User: The target is the DUF3194 domain-containing protein from Halobacteria.

Target sequence: MPTDDEVVATASEAAEGMIFSRYKRSAVRDLDITVGFEDGILDIDIYLNPPDDADPDPEAVVEEAIQAAESAVDELFADE

Starting nanobody, numbered sequentially: QVQLQESGGGLVQPGGSLRLSCAASGFTFSDRFMYWVRQAPEKGLEWVSTITPDSGTPYYKDSVKGRFTVSRDNAKNTLYLQMNSLKPEDAAQYYCARGSPRYGLLFYRGQGTQVTVSS

Modelled complex:
């Protein structure tokens, strides 16, 4: 069974990866991803300060990042 | 298209039992974390239980541990919540969900089923 630290790292990496698949790193002014995992609940909080006139829409990108993190955690807990 | 449909709610006396069901379709049910959440009048959504993919490891809110049992039947794409020793504070609209309840957006949940506990 995955440890809490493994879950947090997996979720954080997936969320970050999704965000930087949508924005160049040099264009993002600030990004803060805080992840917790307690009682089977993934708690992810994303602060994103995107480029001026951001495209794609930052709220959509944050939503995609959350879904990517959840999917990665689903896979981590799947039986092998 | 993801669909979730809860059933099994009703009116029960304190100390009574109910079994909730959630029929799932439109996704690979066995691959996903599934959740039970509830909402009482004038309150926000409250997490109740989690079950992990496949064989499923259950997690519970402290106030329902020992009284509620979450289970899944992956062959029937169905999530269950067995609720025993019901209390007035358990009265709420109960939803099953795919996706963590912590985001303020339950990306996928059903219409809910009402549980009423009258003293």
């Amino acid at each position: 069974m995955p440890t809490d630290d493994e879950v947090v790292a997996t979720a954080s990496e997936a969320a970050e990866g999704m965000i930087f698949s949508r924005y160049k790193r040099s264009a993002v002014r600030d990004l803060d991803i805080t992840v917790g995992f307690e009682d089977g609940i993934l708690d992810i909080d994303i602060y994103l300060n995107p480029p001026d006139d951001a495209d794609p829409d930052p709220e959509a990108v944050v939503e995609e990042a959350i879904q990517a993190a959840e999917s990665a955690v689903d896979e981590l807990f799947a039986d092998e | 298209q993801v669909q979730l449909q809860e059933s099994g709610g009703g009116l029960v006396q304190p100390g009574g039992s109910l079994r909730l069901s959630c029929a799932a379709s439109g996704f690979t049910f066995s691959d996903r974390f599934m959740y039970w959440v509830r909402q009482a009048p004038e309150k926000g959504l409250e997490w109740v239980s989690t079950i992990t993919p496949d064989s499923g490891t259950p997690y519970y809110k402290d106030s329902v541990k020992g009284r509620f049992t979450v289970s899944r039947d992956n062959a029937k794409n169905t999530l269950y919540l067995q609720m025993n020793s019901l209390k007035p504070e358990d009265a709420a609209q109960y939803y099953c969900a795919r996706g963590s309840p912590r985001y303020g957006l339950l990306f996928y949940r059903g219409q809910g089923t009402q549980v009423t506990v009258s003293s």

Reply: All structures and effects on binding here are computed, not measured.

User: What does the nanobody edit Arg102→Asp do in CDR3?

Reply: Predicted affinity is far lower. Arg102 lies against the target's Ile41 and forms a salt bridge with its Asp43, whereas the mutant cannot be placed reliably. In this starting pose, turning attraction into repulsion is a plausible cause. The starting design remains the parent sequence.

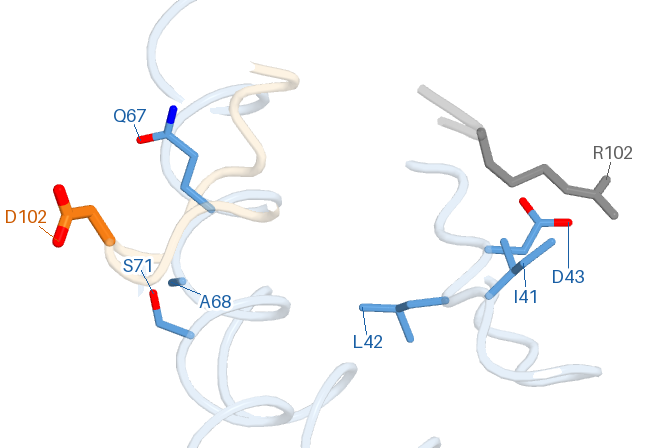
Arg102→Asp overlaid on the earlier pose near Ile41 and Asp43, with the old side chain gray, the new one orange and target residues blue. Each close-up shows one of several predicted models, with close polar atoms joined by dashes; a bond that most other predictions lack is treated as absent in the text.

User: What about Asp31→Asn/Pro53→Ala/Arg102→Leu, spanning all three CDRs?

Reply: A large predicted gain makes this the parent sequence. The pose shifts: Asn31 meets target Gln67, the Ala53 backbone hydrogen-bonds to target Asp74, and Leu102 touches target Ile41 and Asp43 without a salt bridge. The binder's Arg32 switches its salt bridge from target Asp74 to Glu70. No single edit can be credited.

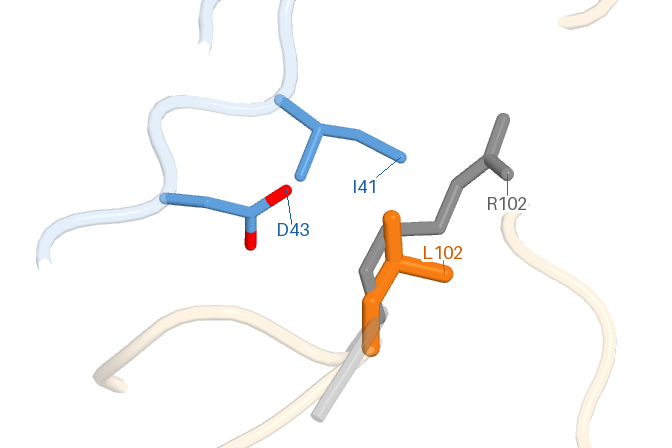
Arg102→Leu beside target Ile41 and Asp43, with the old binder overlaid on the new pose.

User: And Arg98→Tyr in CDR3?

Reply: This mutant is predicted to bind more weakly. Arg98 pairs with target Glu63, while tyrosine finds no lasting partner, suggesting that the charge pair is useful.

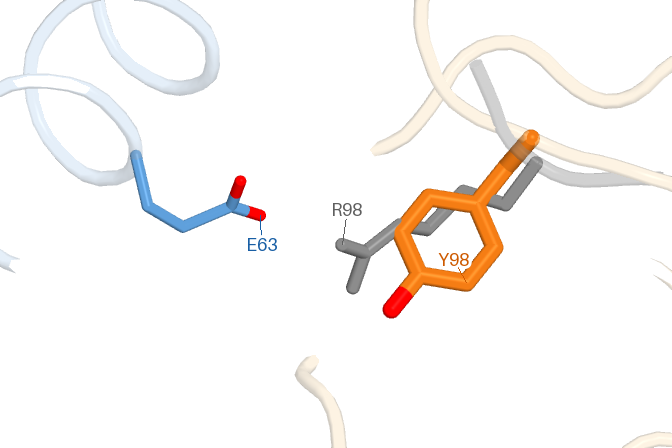
Arg98→Tyr near target Glu63.

User: How does Phe33→Asn in CDR1 fare?

Reply: It is expected to be a much weaker binder. Phe33 rests against target Leu42, Glu70 and Val73, and with asparagine no reliable pose emerges. A small polar side chain probably covers this partly hydrophobic patch poorly.

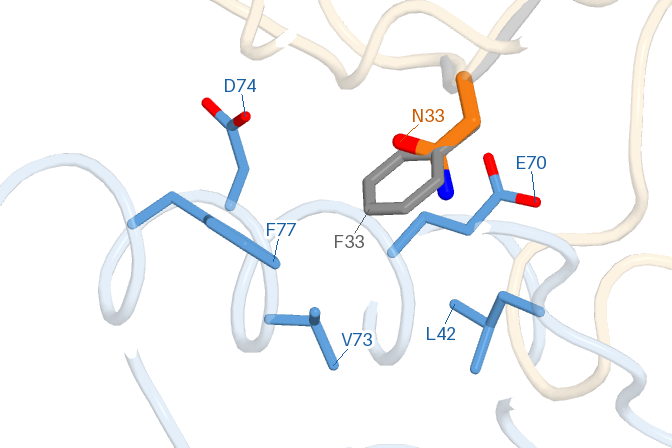
Phe33→Asn overlaid on the earlier pose near target Leu42, Glu70 and Val73.

User: What happens with Thr52→Ser/Asp54→Ser/Ser100→Arg?

Reply: There is a large predicted loss. Both new CDR2 serines keep hydrogen bonds to target Asp74. In CDR3, however, Ser100's hydrogen bond to target Asp43 disappears, and arginine only grazes target Ile66. That may be the cost, though the edits are not separated.

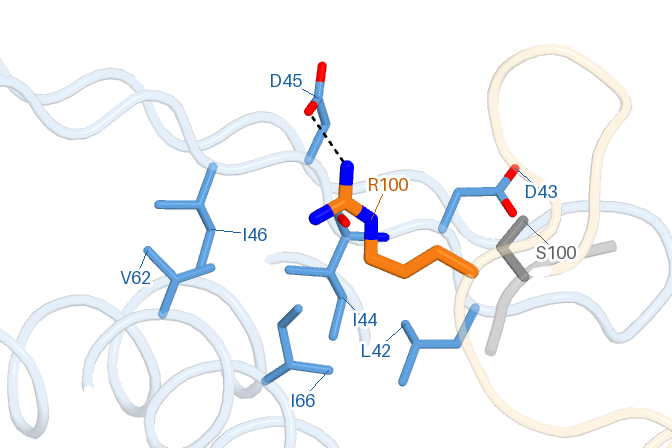
Ser100→Arg near target Asp43, Ile44 and Ile66.

User: And Tyr59→Phe in CDR2?

Reply: Predicted affinity is higher, and the edit joins the parent sequence. The ring keeps target Gly40 and Phe77 as neighbours and trades Met1 and Asp39 for Phe37. Losing the hydroxyl probably lets it settle among the target's aromatic side chains.

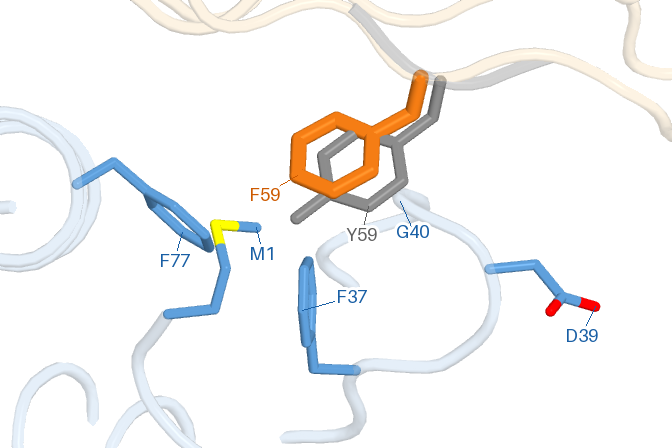
Tyr59→Phe with target Phe37, Asp39, Gly40 and Phe77.

User: What about Thr52→Ser/Ala53→Pro/Asp54→Ser/Phe59→Tyr, all in CDR2?

Reply: The mutant is predicted to bind far more weakly. Binder positions 52 to 54 lose their hydrogen bonds to target Asp74; proline, notably, has no backbone NH to donate. Tyr59 also gives up target Phe37. Both changes plausibly contribute.

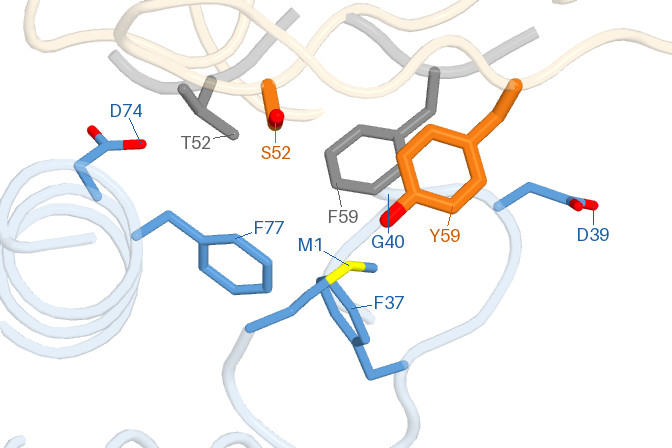
Phe59→Tyr/Thr52→Ser with target Phe37, Asp74 and Phe77.

User: How about Phe59→His?

Reply: That gives a predicted loss. Histidine still reaches target Gly40 and Phe77 but misses Phe37, so a smaller, more polar ring seems less suited here.

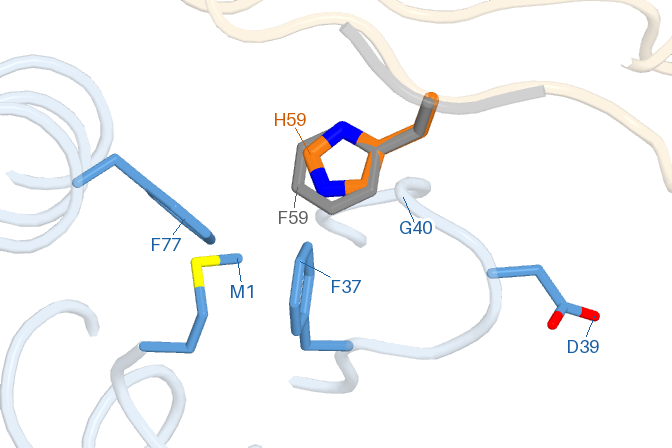
Phe59→His beside target Phe37, Gly40 and Phe77.

User: What does Phe29→Leu/Asn31→Tyr/Ser100→Pro/Leu102→Asp do?

Reply: It is expected to be a stronger binder and becomes the parent sequence. In CDR1, position 29 makes no lasting contact either way, and Tyr31 only brushes target Gln67, where asparagine rested. In CDR3, Pro100 lies against target Ile41 and Asp43, losing serine's hydrogen bond. Asp102 replaces a leucine that no longer makes steady contact and sits near target Asp43, so that like charge is tolerated in this setting. Meanwhile, the binder's Tyr103 gains contact with target Ile44 and Ile66 and hydrogen-bonds to the Ile44 backbone. A better seated CDR3 may explain the gain, but no edit is isolated.

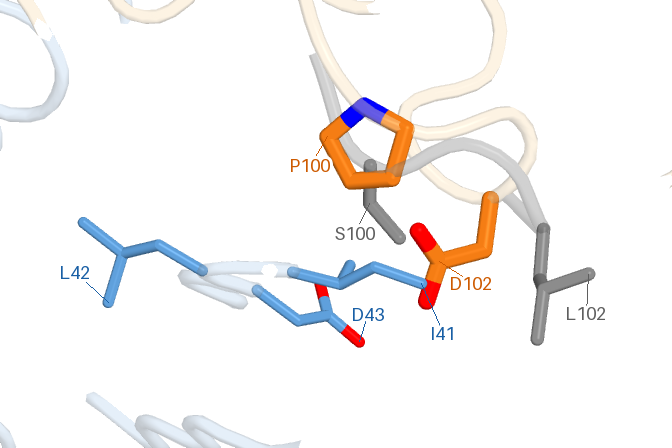
Ser100→Pro/Leu102→Asp along target Ile41, Leu42 and Asp43.

User: And Thr52→His?

Reply: Predicted affinity is much lower. Histidine touches target Phe77 but loses threonine's hydrogen bond to target Asp74, and the neighbouring Ala53 backbone loses its own. The bulkier ring probably disturbs how CDR2 cradles that aspartate.

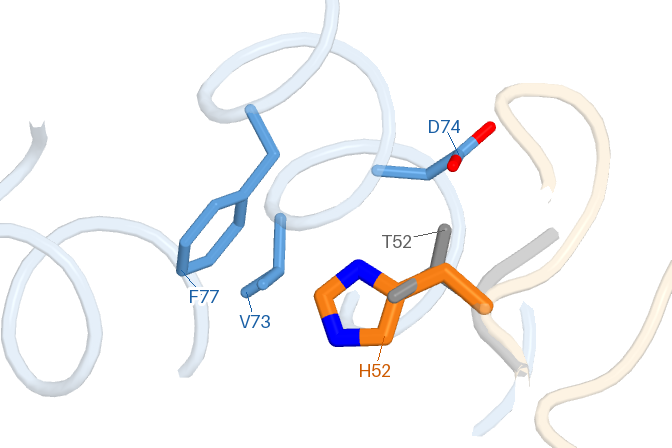
Thr52→His near target Val73, Asp74 and Phe77.

User: What about Phe59→Val?

Reply: The predicted loss is large. Valine loses target Phe37 and Gly40 and scarcely reaches Phe77. Hydrophobicity apparently is not enough without the ring's reach.

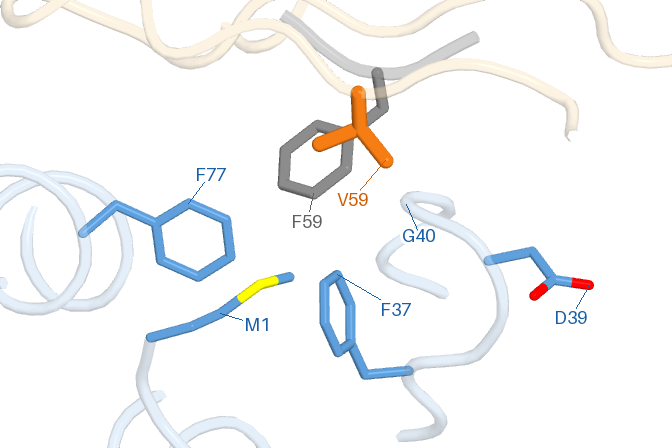
Phe59→Val with target Phe37, Gly40 and Phe77.

User: How does Thr57→Phe in CDR2 fare?

Reply: This mutant is predicted to bind more tightly and is carried forward as the parent sequence. Threonine touches only target Phe77, while phenylalanine also reaches Met1 and Glu80. The binder's Ser55 adds a hydrogen bond to the target's Asp74 backbone. Covering more surface likely helps.

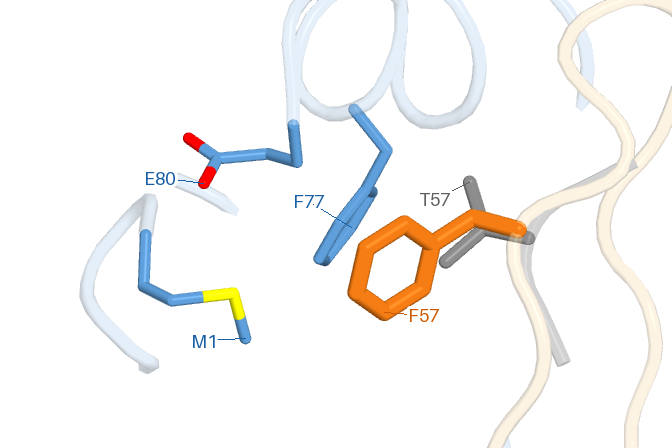
Thr57→Phe with target Met1, Phe77 and Glu80.

User: What does Phe33→Asn do in this parent sequence?

Reply: Predicted affinity is again far lower. Asparagine keeps the backbone hydrogen bond to target Glu70 but loses the ring's contacts with Leu42, Val73 and Asp74. The binder's Ala53 and Asp54 also lose their backbone bonds to Asp74, suggesting that the ring helps seat CDR2.

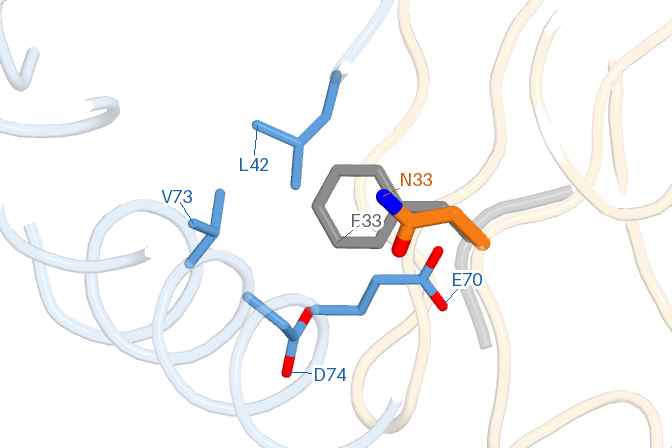
Phe33→Asn with target Leu42, Glu70, Val73 and Asp74.

User: And Tyr35→Lys/Phe59→Leu/Tyr103→Ala?

Reply: A much weaker binder is expected. Replacing Tyr35 in CDR1 and Tyr103 in CDR3 removes hydrogen bonds to the target backbone at Leu42 and Ile44, respectively, along with nearby packing. Leu59 keeps only target Phe77. The cost cannot be divided among the lost rings.

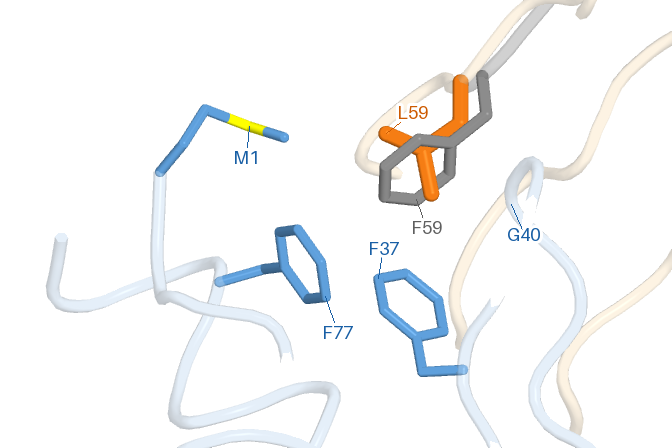
Phe59→Leu near target Phe37, Gly40 and Phe77.

User: What about Tyr31→Asp/Phe33→Asn/Tyr103→Lys?

Reply: This brings a large predicted loss. Binder position 31 stays peripheral, and Asn33 again misses target Leu42 and Val73. Lys103 forms a salt bridge with target Asp43 but gives up Ile44 and Ile66. Phe33→Asn is costly enough alone that the other edits' effects remain unclear.

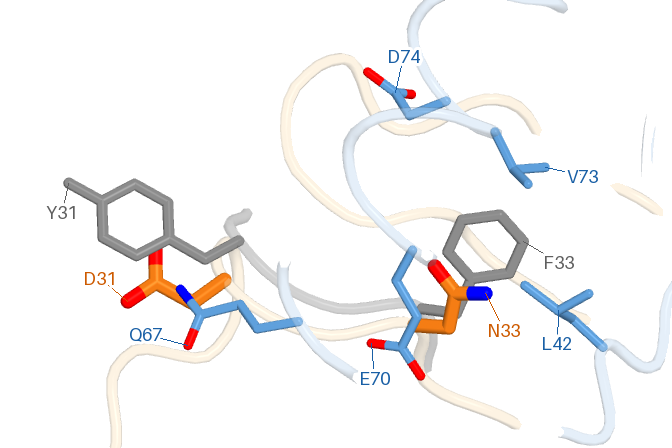
Phe33→Asn/Tyr31→Asp near target Leu42, Gln67, Glu70 and Val73.

User: How about Arg32→Ile/Ala53→Ser/Asp54→Glu?

Reply: Predicted affinity is lower. Ile32 in CDR1 still touches target Gln67 but cannot form arginine's salt bridge with Glu70, and the binder's Arg98 moves there from target Glu63. Ser53 preserves alanine's contacts with target Asp74, while Glu54 loses its backbone bond. The lost polar contacts may together account for this.

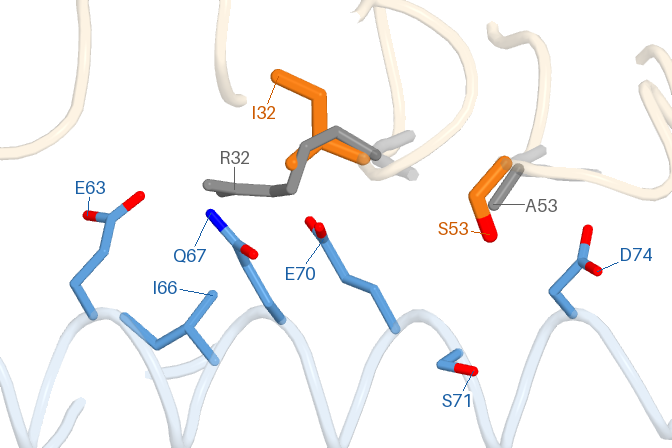
Arg32→Ile/Ala53→Ser with target Glu63, Gln67, Glu70 and Asp74.

User: And Phe33→Leu?

Reply: It is predicted to bind more weakly. Leucine retains target Leu42 and Glu70 but misses Val73 and Asp74. The penalty is milder than with asparagine, consistent with a hydrophobic side chain partly replacing the ring.

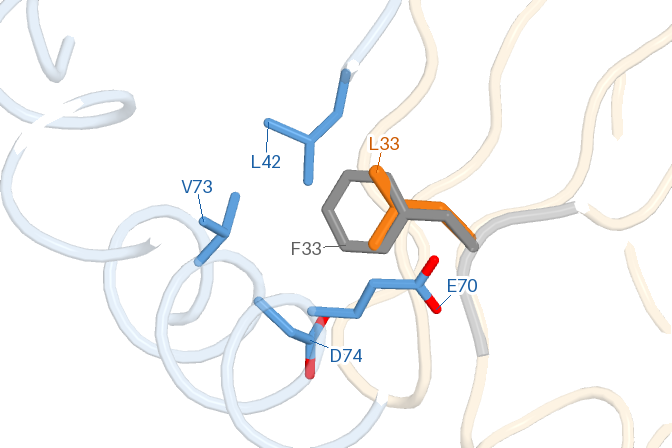
Phe33→Leu beside target Leu42, Glu70, Val73 and Asp74.

User: What happens with Tyr31→Arg/Phe33→Tyr/Asp102→Arg?

Reply: Predicted affinity is far lower. Arg31 remains peripheral, Tyr33 keeps most of the ring's contacts and hydrogen-bonds to the target's Asp74 backbone, and Arg102 replaces repulsion with salt bridges to target Asp43 and Asp45. These contacts do not explain the loss.

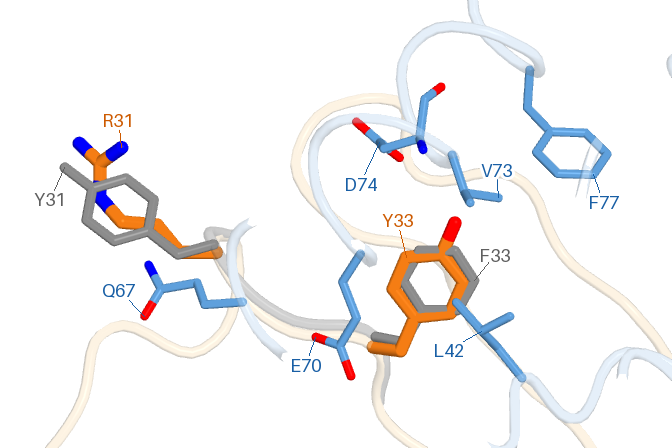
Phe33→Tyr/Tyr31→Arg near target Leu42, Gln67, Glu70 and Asp74.

User: What about Phe33→Lys/Tyr35→Met/Thr50→Leu/Ser55→Arg?

Reply: This mutant is expected to be a far weaker binder. It has no dependable pose, so its contacts are unknown. In the parent sequence, Phe33 covers target Leu42 and Val73, while Tyr35, Thr50 and Ser55 hydrogen-bond to target Leu42, Gly40 and Asp74, respectively. Replacing them together probably removes too much support.

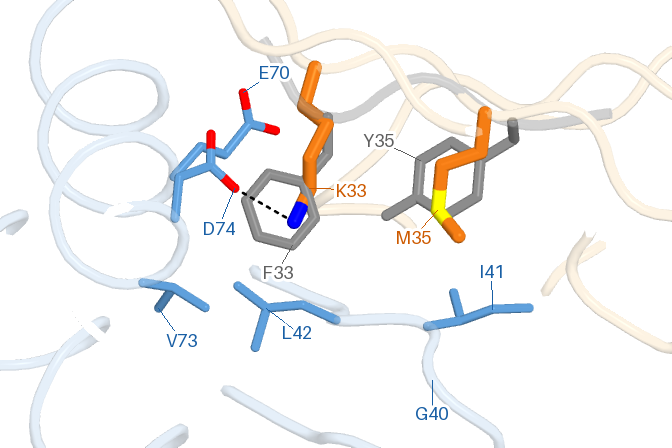
Phe33→Lys/Tyr35→Met overlaid on the earlier pose near target Ile41, Leu42 and Val73.

User: Which design comes out best?

Reply: The parent sequence established by Thr57→Phe, whose predicted affinity is far higher than the starting design's. Altogether it carries Phe29→Leu/Asp31→Tyr/Pro53→Ala/Thr57→Phe/Tyr59→Phe/Ser100→Pro/Arg102→Asp.

Final sequence: QVQLQESGGGLVQPGGSLRLSCAASGFTLSYRFMYWVRQAPEKGLEWVSTITADSGFPFYKDSVKGRFTVSRDNAKNTLYLQMNSLKPEDAAQYYCARGPPDYGLLFYRGQGTQVTVSS

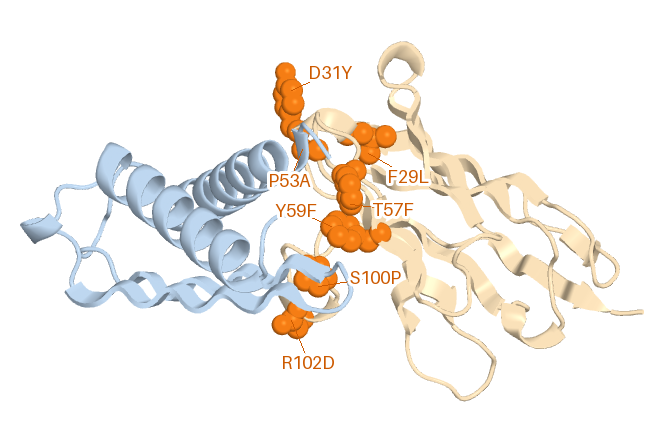
The final complex, with the target pale blue, the binder pale orange and side chains that differ from the start as orange spheres.

User: What does this target want from a binder?

Reply: The predictions favor phenylalanine at binder positions 33, 57 and 59, each supported by single edits. Phe33 covers target Leu42 and Val73, Phe57 spans target Met1 and Phe77, and Phe59 meets target Phe37 and Phe77. Single edits also support Thr52, within a CDR2 loop that hydrogen-bonds to target Asp74, and Arg98 opposite target Glu63.

Combined edits suggest, less directly, keeping Arg32 for target Glu70, Ala53 for target Asp74, and Tyr35 and Tyr103 for the backbone of the target's strand at Leu42 and Ile44.

The predictions disfavor smaller or more polar side chains at binder positions 33 and 59, and a bulky histidine at 52. Although the target surface is acidic, every mutant introducing arginine or lysine shows a predicted loss, always alongside other edits. They favor preserving aromatic packing and backbone hydrogen bonds over trading them for extra positive charge.